Scientist: The target is a nucleotide-binding domain containing protein from Ferroplasma sp.: MISIVVGSMTEITEKQIMYVQKSIANNRKSSKNTVVLYYLRDMHFNRIKNKNFLREISISDTLIMSGGETAYSLLDASGFDYLISGEQIMPLISTGIISGGLFNGLHYIIKGGSIGEIDIYEKMIEYAAENFGTG

The starting antibody Fv is: VH: EVHLVESGGGLVQPGRSLRLSCAASGFTIDDYGMHWVRQAPGKGLEWVSDISAGGDETGYADSVKGRFTVSRDNAKNSLYLQMNSLRGEDTAIYYCAKNIGSGWGVLINGMDVWGQGTTVTVSS VL: DIQMTQSPILLSASVGDRVTITCRASQSVIGALNWYQQRTNGSPRLLIYAIIFLQSGVPSRFSGSGSGTDFTLTINSLQPDDEADYYCQQSNIDFPWTFGAGTRLEIK

Folding the sequences together gives this model.
């Protein structure tokens, strides 16, 4: 199971969402991986502090976090201790394993910086599926 | 077989209260968001309320906000709608519906299982 | 709130026809757009979610398209059992969910 958490609509485009929809459709047909896209909005509710939301995403195999501040805030809320660094698969896209807290043992992909290419989220999903096993 | 069954509808006077229930069978509601949708006689569908799988995020249409309260009891596999200060415009068939997902995801949302509805008539 | 404007209100067509129903949102729904069918005296039935995905058990003659604020449900090769009311519905998590006013499809 892959959870994608995006801090705001300024971090993902509608065209990128269309490519994520393609990955969801492929996973449903193949029965390989479930992909869920979430985004956080401070104006309507504070999902990052919600214990039930954190538990929902903690059942994932892989957590994809878009935005460095979003990623740190989410990890901090989980009570993590540190990240075990893995491969950097592109500029500003790092991978590894989360140690400590509610997300202990989850694979992570953190996308920093710019919006990126139209298929950047699809590429991250494919990387997770190919390299993280059940994710 | 998967079912949702609404109950608790009836004839009530304006200003009174009514509590609707929705019992699920053939699946457990634990992992799913749940919804209330209503349809006034001869009219279209109107979304009323939702509740997340965990029960800690709720939403309401502006027309019912402050008067209606949605709740769930996962142990009883049931969804509820407390309707207070009822008005004539609340007259409708009330449907219970299951979300495809938990209610927190963006793209995995939609009401894929529906009950047959329960009728609420608010009349003096 | 996001208003959903649906057109046409009434559509009359023949078996075998291709028909389109349109839905316009007052602002972006970020890919969270669903289509429902309701036959006379029936409960609503999900046809399409997330703009383009067919719900399980829905015939492939139904399709969805669109982006941003403009969306279309297409029914190819119309069948008698397609006579129903059709609703678009936005499910953007920042707003109360809203339906279009509906389109009645009548089969000649």
């Amino acid at each position: 199971m892959i959870s994608i958490v995006v801090g705001s609509m300024t971090e993902i485009t509608e065209k990128q969402i269309m490519y994520v929809q393609k990955s969801i459709a492929n996973n449903r047909k193949s029965s390989k991986n479930t992909v869920v896209l979430y985004y956080l909005r401070d104006m309507h509710f504070n999902r990052i502090k919600n214990k039930n939301f954190l538990r929902e995403i903690s059942i994932s195999d892989t957590l994809i976090m878009s935005g460095g501040e979003t990623a740190y805030s989410l990890l901090d809320a989980s009570g993590f201790d540190y990240l075990i660094s893995g491969e950097q698969i592109m500029p500003l896209i790092s991978t590894g394993i989360i140690s400590g807290g509610l997300f202990n043992g989850l694979h992570y992909i953190i996308k920093g910086g710019s919006i990126g290419e139209i298929d950047i989220y699809e590429k991250m999903i494919e990387y997770a599926a190919e390299n993280f096993g059940t994710g | 077989e998967v079912h949702l069954v609404e109950s608790g509808g009836g004839l009530v006077q304006p200003g009174r209260s009514l509590r609707l229930s929705c019992a699920a069978s053939g699946f457990t509601i634990d992992d799913y968001g749940m919804h209330w949708v209503r349809q006034a006689p001869g009219k279209g569908l109107e979304w009323v309320s939702d509740i997340s799988a965990g029960g800690d995020e709720t939403g309401y249409a502006d027309s019912v906000k402050g008067r209606f309260t949605v709740s769930r009891d996962n142990a009883k596999n049931s969804l509820y709608l407390q309707m207070n200060s009822l008005r004539g415009e609340d007259t409708a068939i009330y449907y219970c519906a299951k979300n495809i997902g938990s209610g927190w995801g963006v793209l995995i949302n939609g009401m894929d299982v529906w009950g047959q509805g329960t009728t609420v008539t608010v009349s003096s | 709130d996001i208003q959903m404007t649906q057109s046409p209100i009434l559509l009359s067509a023949s078996v075998g026809d291709r028909v389109t129903i349109t839905c316009r949102a007052s602002q972006s729904v970020i890919g969270a757009l669903n289509w429902y069918q309701q036959r006379t005296n029936g409960s609503p039935r999900l046809l399409i979610y997330a703009i383009i995905f067919l719900q399980s058990g829905v015939p492939s003659r139904f399709s969805g398209s669109g982006s941003g604020t403009d969306f279309t449900l297409t029914i190819n090769s119309l069948q008698p059992d397609d006579e129903a009311d059709y609703y678009c519905q936005q499910s953007n998590i920042d707003f109360p969910w809203t339906f279009g006013a509906g389109t009645r499809l009548e089969i000649k």

How does it sit?

Colleague: All structures and outcomes here are computed, not measured. Numbering is sequential along each chain, with H: for heavy, L: for light and no prefix for the target. In CDR-H3, H:V106 pairs backbone to backbone with strand residue L37, while H:W104 lies against Y38, R47, F53 and E56. H:E57 forms a salt bridge with R47, and the light chain meets the helix carrying E14, Q21 and A25.

Scientist: What happens with L:G31N, L:F53Y and L:D94N together?

Colleague: The variant is far less likely to bind, by the model. With no reliable pose, the blame can't be assigned. Originally, L:G31 grazes Q21, L:F53 rests on Q21 and A25, and L:D94 forms a salt bridge with R41, which needs a charge that asparagine lacks.

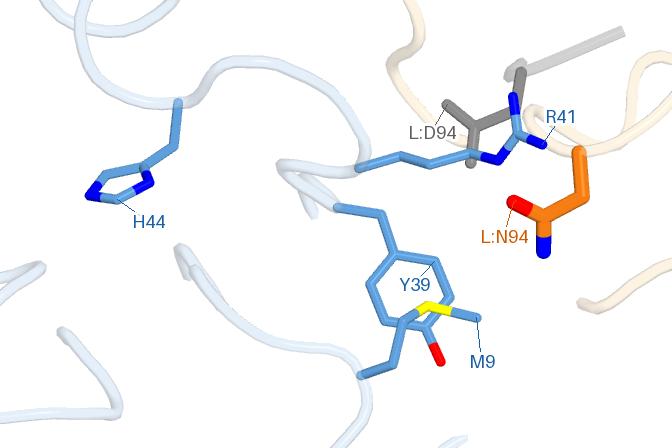
L:D94N near M9, Y39, R41 and H44, with the old side chain gray, the new orange and target residues blue. The close-ups each come from a single predicted structure, whose polar contacts are dashed; a bond that most other predictions lack is treated as absent in the text.

Scientist: And H:G105S?

Colleague: It is predicted to be helpful and becomes the baseline. Both residues only brush V36, L37 and Y38, and H:D56 loses contact with N52, so contacts don't explain the gain. Serine may restrict the loop's flexibility.

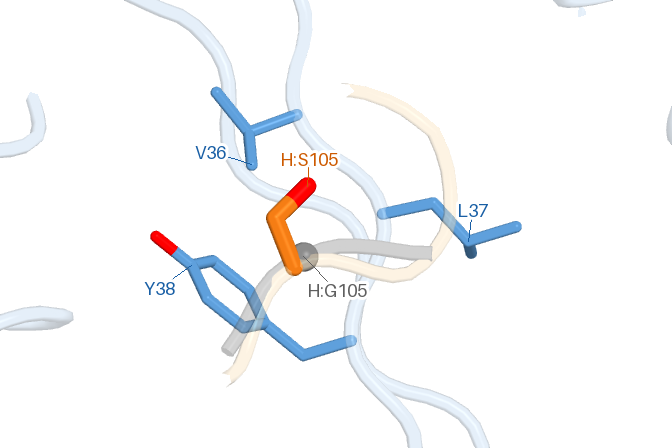
H:G105S beside V36, L37 and Y38.

Scientist: What about H:V106I with L:I52L?

Colleague: The modelled interaction gets stronger, and both carry forward. H:I106 keeps the backbone bond to L37 and the packing on L37, Y38 and Y39; L:L52 still touches A25. Either might fit more snugly, evidently outweighing L:D94's new proximity to the like-charged D42.

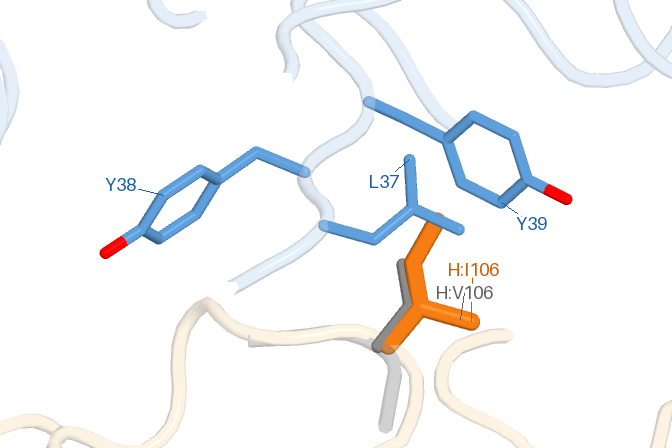
H:V106I with L37, Y38 and Y39.

Scientist: How does H:D56N fare?

Colleague: It is predicted to be harmful, so the baseline stays. Both side chains hydrogen-bond to N50. The charge is gone, but the contacts offer no clear explanation.

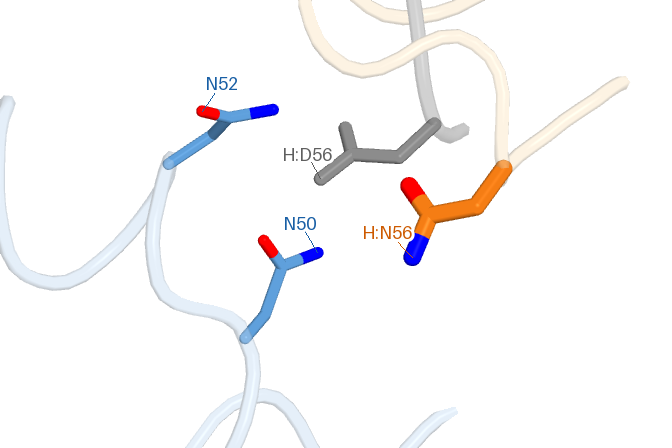
H:D56N beside N50 and N52.

Scientist: Suppose we combine H:T58N, L:A50K and L:F53W?

Colleague: That is predicted to destabilize the complex severely, and no dependable pose emerges. In the baseline, H:T58 skims F45, L:A50's backbone bonds to Q21, and L:F53 covers Q21, I24 and A25. The larger light-chain residues might crowd that helix, though no mutation is isolated.

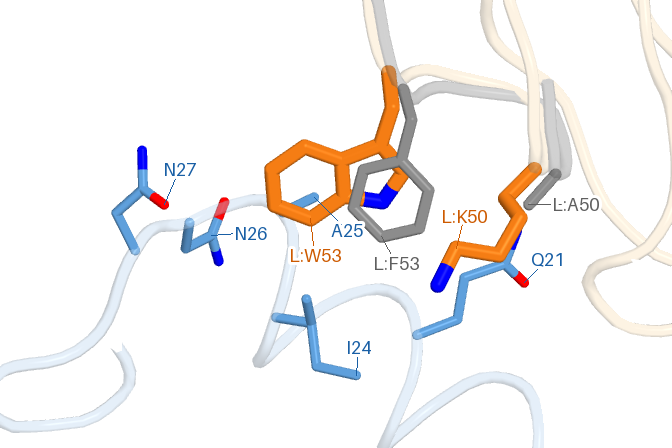
L:F53W and L:A50K, overlaid on the earlier pose, with Q21, I24, A25, N26 and N27.

Scientist: What does L:S28M do?

Colleague: The modelled interaction gets weaker. Serine's hydrogen bond to E14 gives way to methionine packing, probably a poor trade beside a carboxylate. L:A50 and L:F53 also lose their hold on Q21.

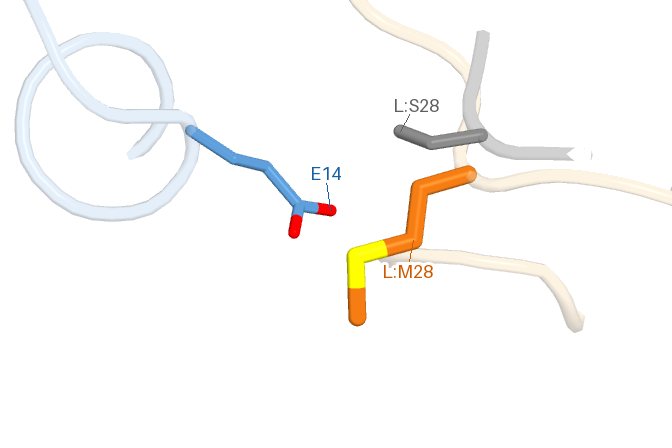
L:S28M next to E14.

Scientist: And H:L107Y?

Colleague: It is predicted to be very harmful. Leucine packs on I17; tyrosine instead meets Q21 and L37 and hydrogen-bonds to V35's backbone. L:A50's bond to Q21 disappears, suggesting that the ring disturbs the fit between helix and strand.

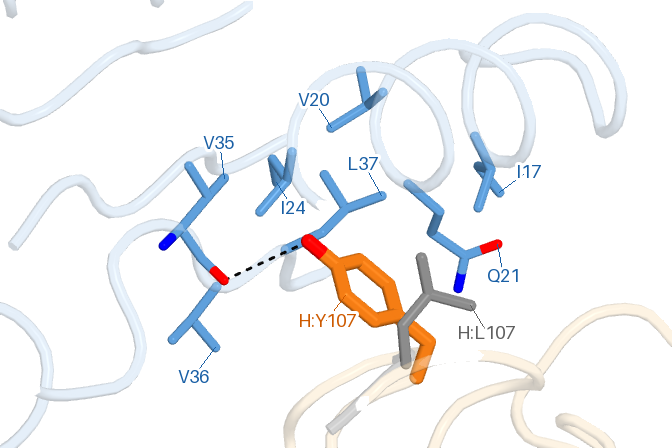
H:L107Y among I17, V20, Q21, I24, V35, V36 and L37.

Scientist: What about L:G31D?

Colleague: Binding becomes much less likely, by the model. Glycine bonds to Q21 through its backbone. Aspartate also bonds to Q21 and packs against it, but H:L107 shifts from I17 to L37. There may be little room for a side chain, which would also fit the earlier variant containing L:G31N.

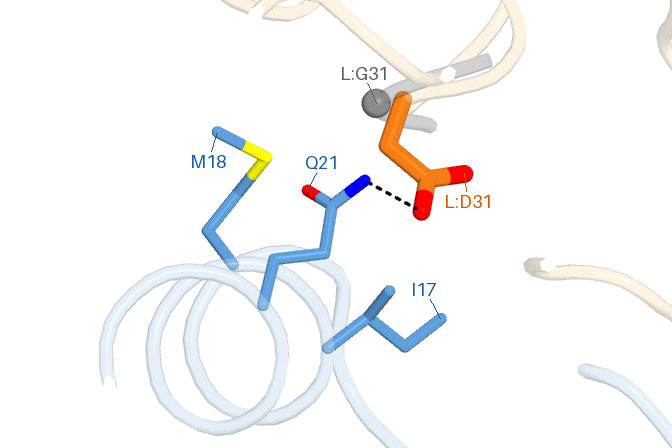
L:G31D with I17, M18 and Q21.

Scientist: What if we revert with H:S105G?

Colleague: The modelled interaction gets much weaker, so serine stays. Local contact with V36, L37 and Y38 remains faint. Elsewhere, despite some gains, H:E57 loses its R47 salt bridge and F45 packing. Again, serine may act indirectly through loop shape.

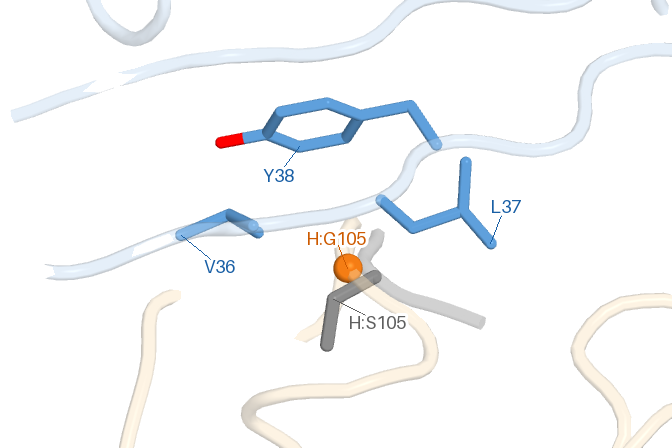
H:S105G alongside V36, L37 and Y38.

Scientist: How about H:W104F?

Colleague: It is predicted to stabilize the complex and joins the baseline. Phenylalanine keeps tryptophan's contacts with Y38, R47, N52 and F53, exchanging E56 for N50. The smaller ring may settle more comfortably there.

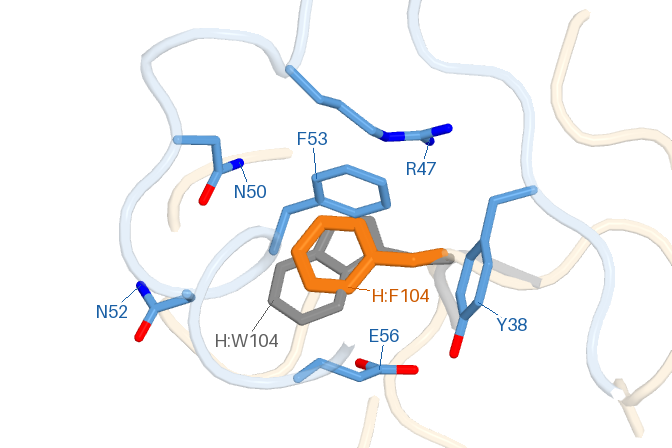
H:W104F among Y38, R47, N50, N52, F53 and E56.

Scientist: And H:L107P?

Colleague: The variant is far less likely to bind, by the model, and has no trustworthy pose. In this baseline, leucine spans I17, Q21 and L37. Proline has less reach and constrains the backbone. Together with tyrosine, it suggests that leucine's shape matters.

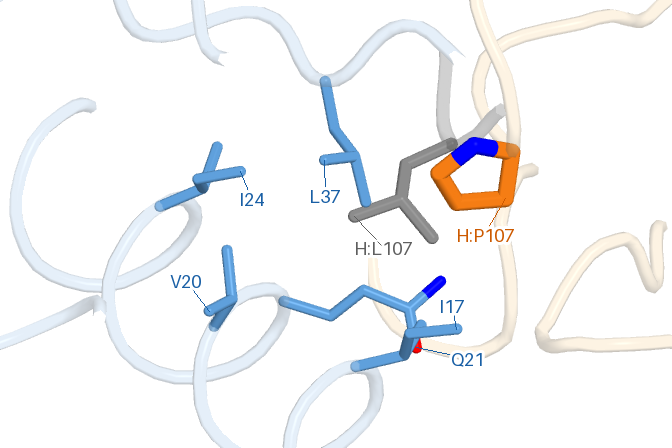
H:L107P near I17, V20, Q21, I24 and L37.

Scientist: What comes of H:T58I?

Colleague: It is predicted to be harmless but no improvement, so threonine stays. Either residue hardly reaches F45. New contacts from L:I51 to M18 and L:F95 to H44 bring no net benefit.

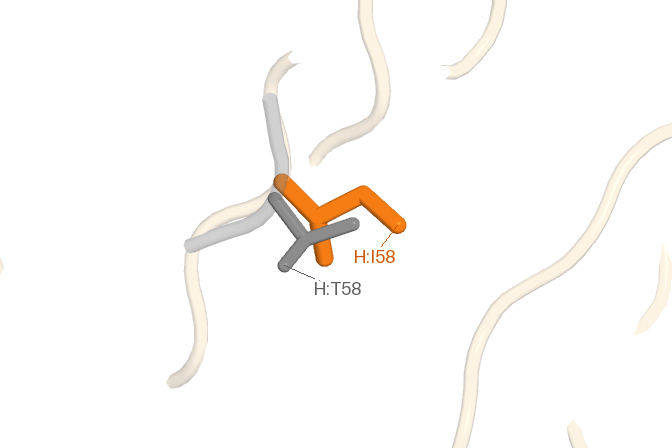
H:T58I, with no target residue close enough to draw.

Scientist: What about H:I108L, L:I30R and L:F95Y together?

Colleague: The modelled interaction gets stronger, giving a new baseline. H:L108 packs on V36, where isoleucine had no lasting contact. L:I30 lay against E14 and I17; arginine packs on M9 and I17 and hydrogen-bonds to Y39 and the backbones of M9 and I12. Its long chain and polar tip seem suited to that mixed surface. L:F95 only grazed H44, whereas tyrosine packs on H44 and F45 and bonds to H44 through its backbone. The credit belongs to the combination.

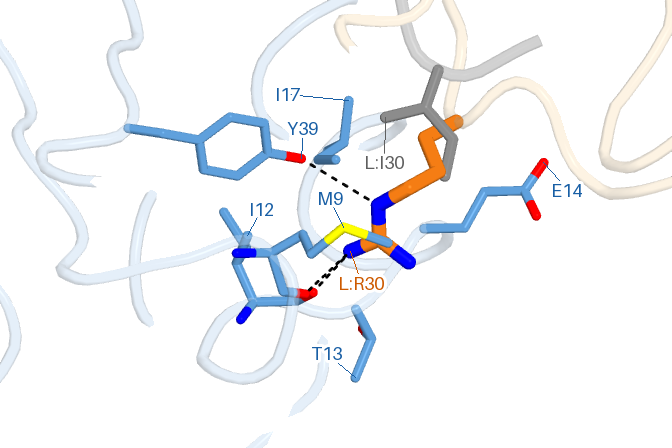
L:I30R with M9, I12, T13, E14, I17 and Y39.

Scientist: And H:F104H, L:L54S and L:D94G?

Colleague: They are predicted to destabilize the complex. Histidine still packs on N50 and F53 but leaves Y38, R47 and N52, and its backbone bonds to R41 instead of R47. Neither L:L54 nor L:S54 holds the target, and L:G94 loses aspartate's faint contact with M43 and H44. The pose shifts, bringing H:D31 to R55 but breaking H:I106's pairing with L37. The more polar ring could be responsible, though it isn't tested alone.

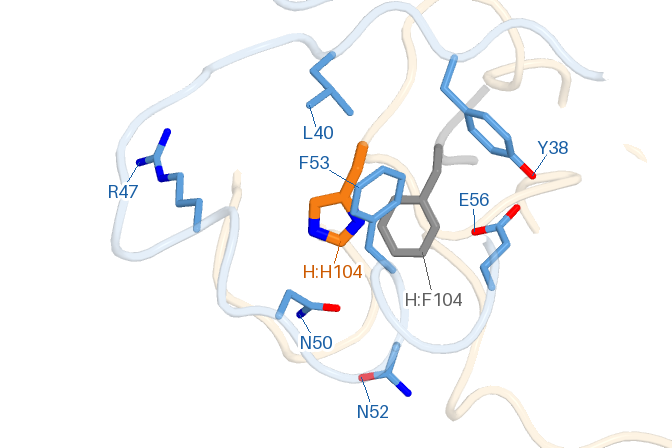
H:F104H among Y38, L40, R47, N50, N52, F53 and E56.

Scientist: How do H:N109R and L:I93V fare?

Colleague: They are predicted to be neutral and aren't kept. H:N109 has no stable contact, while arginine comes near the likewise positive R47. L:V93 keeps isoleucine's packing on Y39 and D42 and adds M9, but H:I106 loses Y38. Gains and losses may cancel.

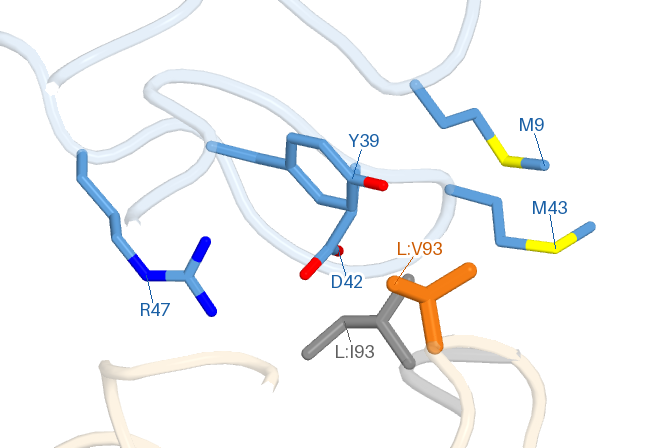
L:I93V with M9, Y39, D42, M43 and R47.

Scientist: What about H:D56P, L:L54R and L:I93V?

Colleague: The modelled interaction stays about the same, as does the baseline. Proline gives up aspartate's hydrogen bonds to N50 and N52. L:R54 just brushes R28, where leucine made no steady contact, and L:V93 keeps Y39 while trading D42 for M9. So H:D56's bonds seem dispensable in this combination, despite the earlier asparagine result.

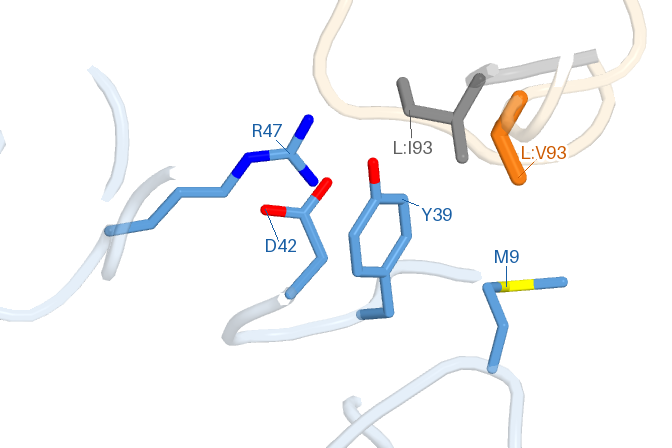
L:I93V near M9, Y39, D42 and R47.

Scientist: Which design comes out best overall?

Colleague: The one carrying H:W104F, H:G105S, H:V106I, H:I108L, L:I30R, L:I52L and L:F95Y. Its interface is confidently modelled, and it is far more likely to bind than the start, by the model: VH: EVHLVESGGGLVQPGRSLRLSCAASGFTIDDYGMHWVRQAPGKGLEWVSDISAGGDETGYADSVKGRFTVSRDNAKNSLYLQMNSLRGEDTAIYYCAKNIGSGFSILLNGMDVWGQGTTVTVSS VL: DIQMTQSPILLSASVGDRVTITCRASQSVRGALNWYQQRTNGSPRLLIYAILFLQSGVPSRFSGSGSGTDFTLTINSLQPDDEADYYCQQSNIDYPWTFGAGTRLEIK

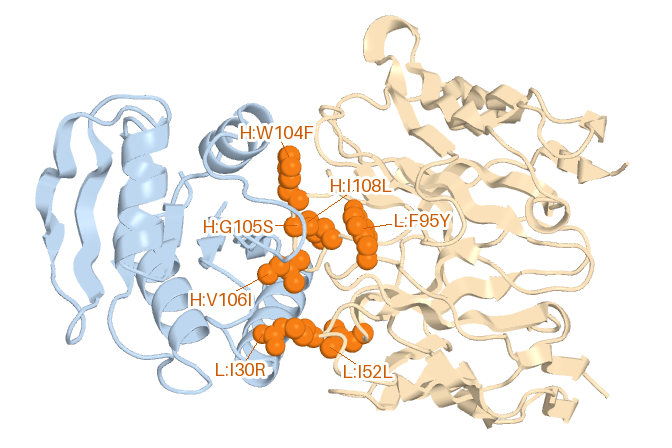
The final complex, with the target pale blue, the binder pale orange and side chains that differ from the start as orange spheres.

Scientist: So what does this target want from a binder?

Colleague: The predictions favor a largely hydrophobic CDR-H3 along the V36 to Y39 strand: phenylalanine at H:104 against Y38 and F53, serine at H:105, a branched residue at H:106 pairing with L37, and leucine at H:107 against I17 and Q21. Around it, they keep H:E57's negative charge at R47, L:S28's hydroxyl at E14, and L:G31, L:A50 and L:F53 by Q21. H:L108, L:R30 and L:Y95 are favored as a group, reaching V36, the M9 loop and H44.

They disfavor glycine at H:105, tyrosine or proline at H:107, asparagine at H:56, methionine at L:28 and aspartate at L:31. Above all, avoid extra bulk around Q21, where even variants that make new contacts are predicted to bind less well.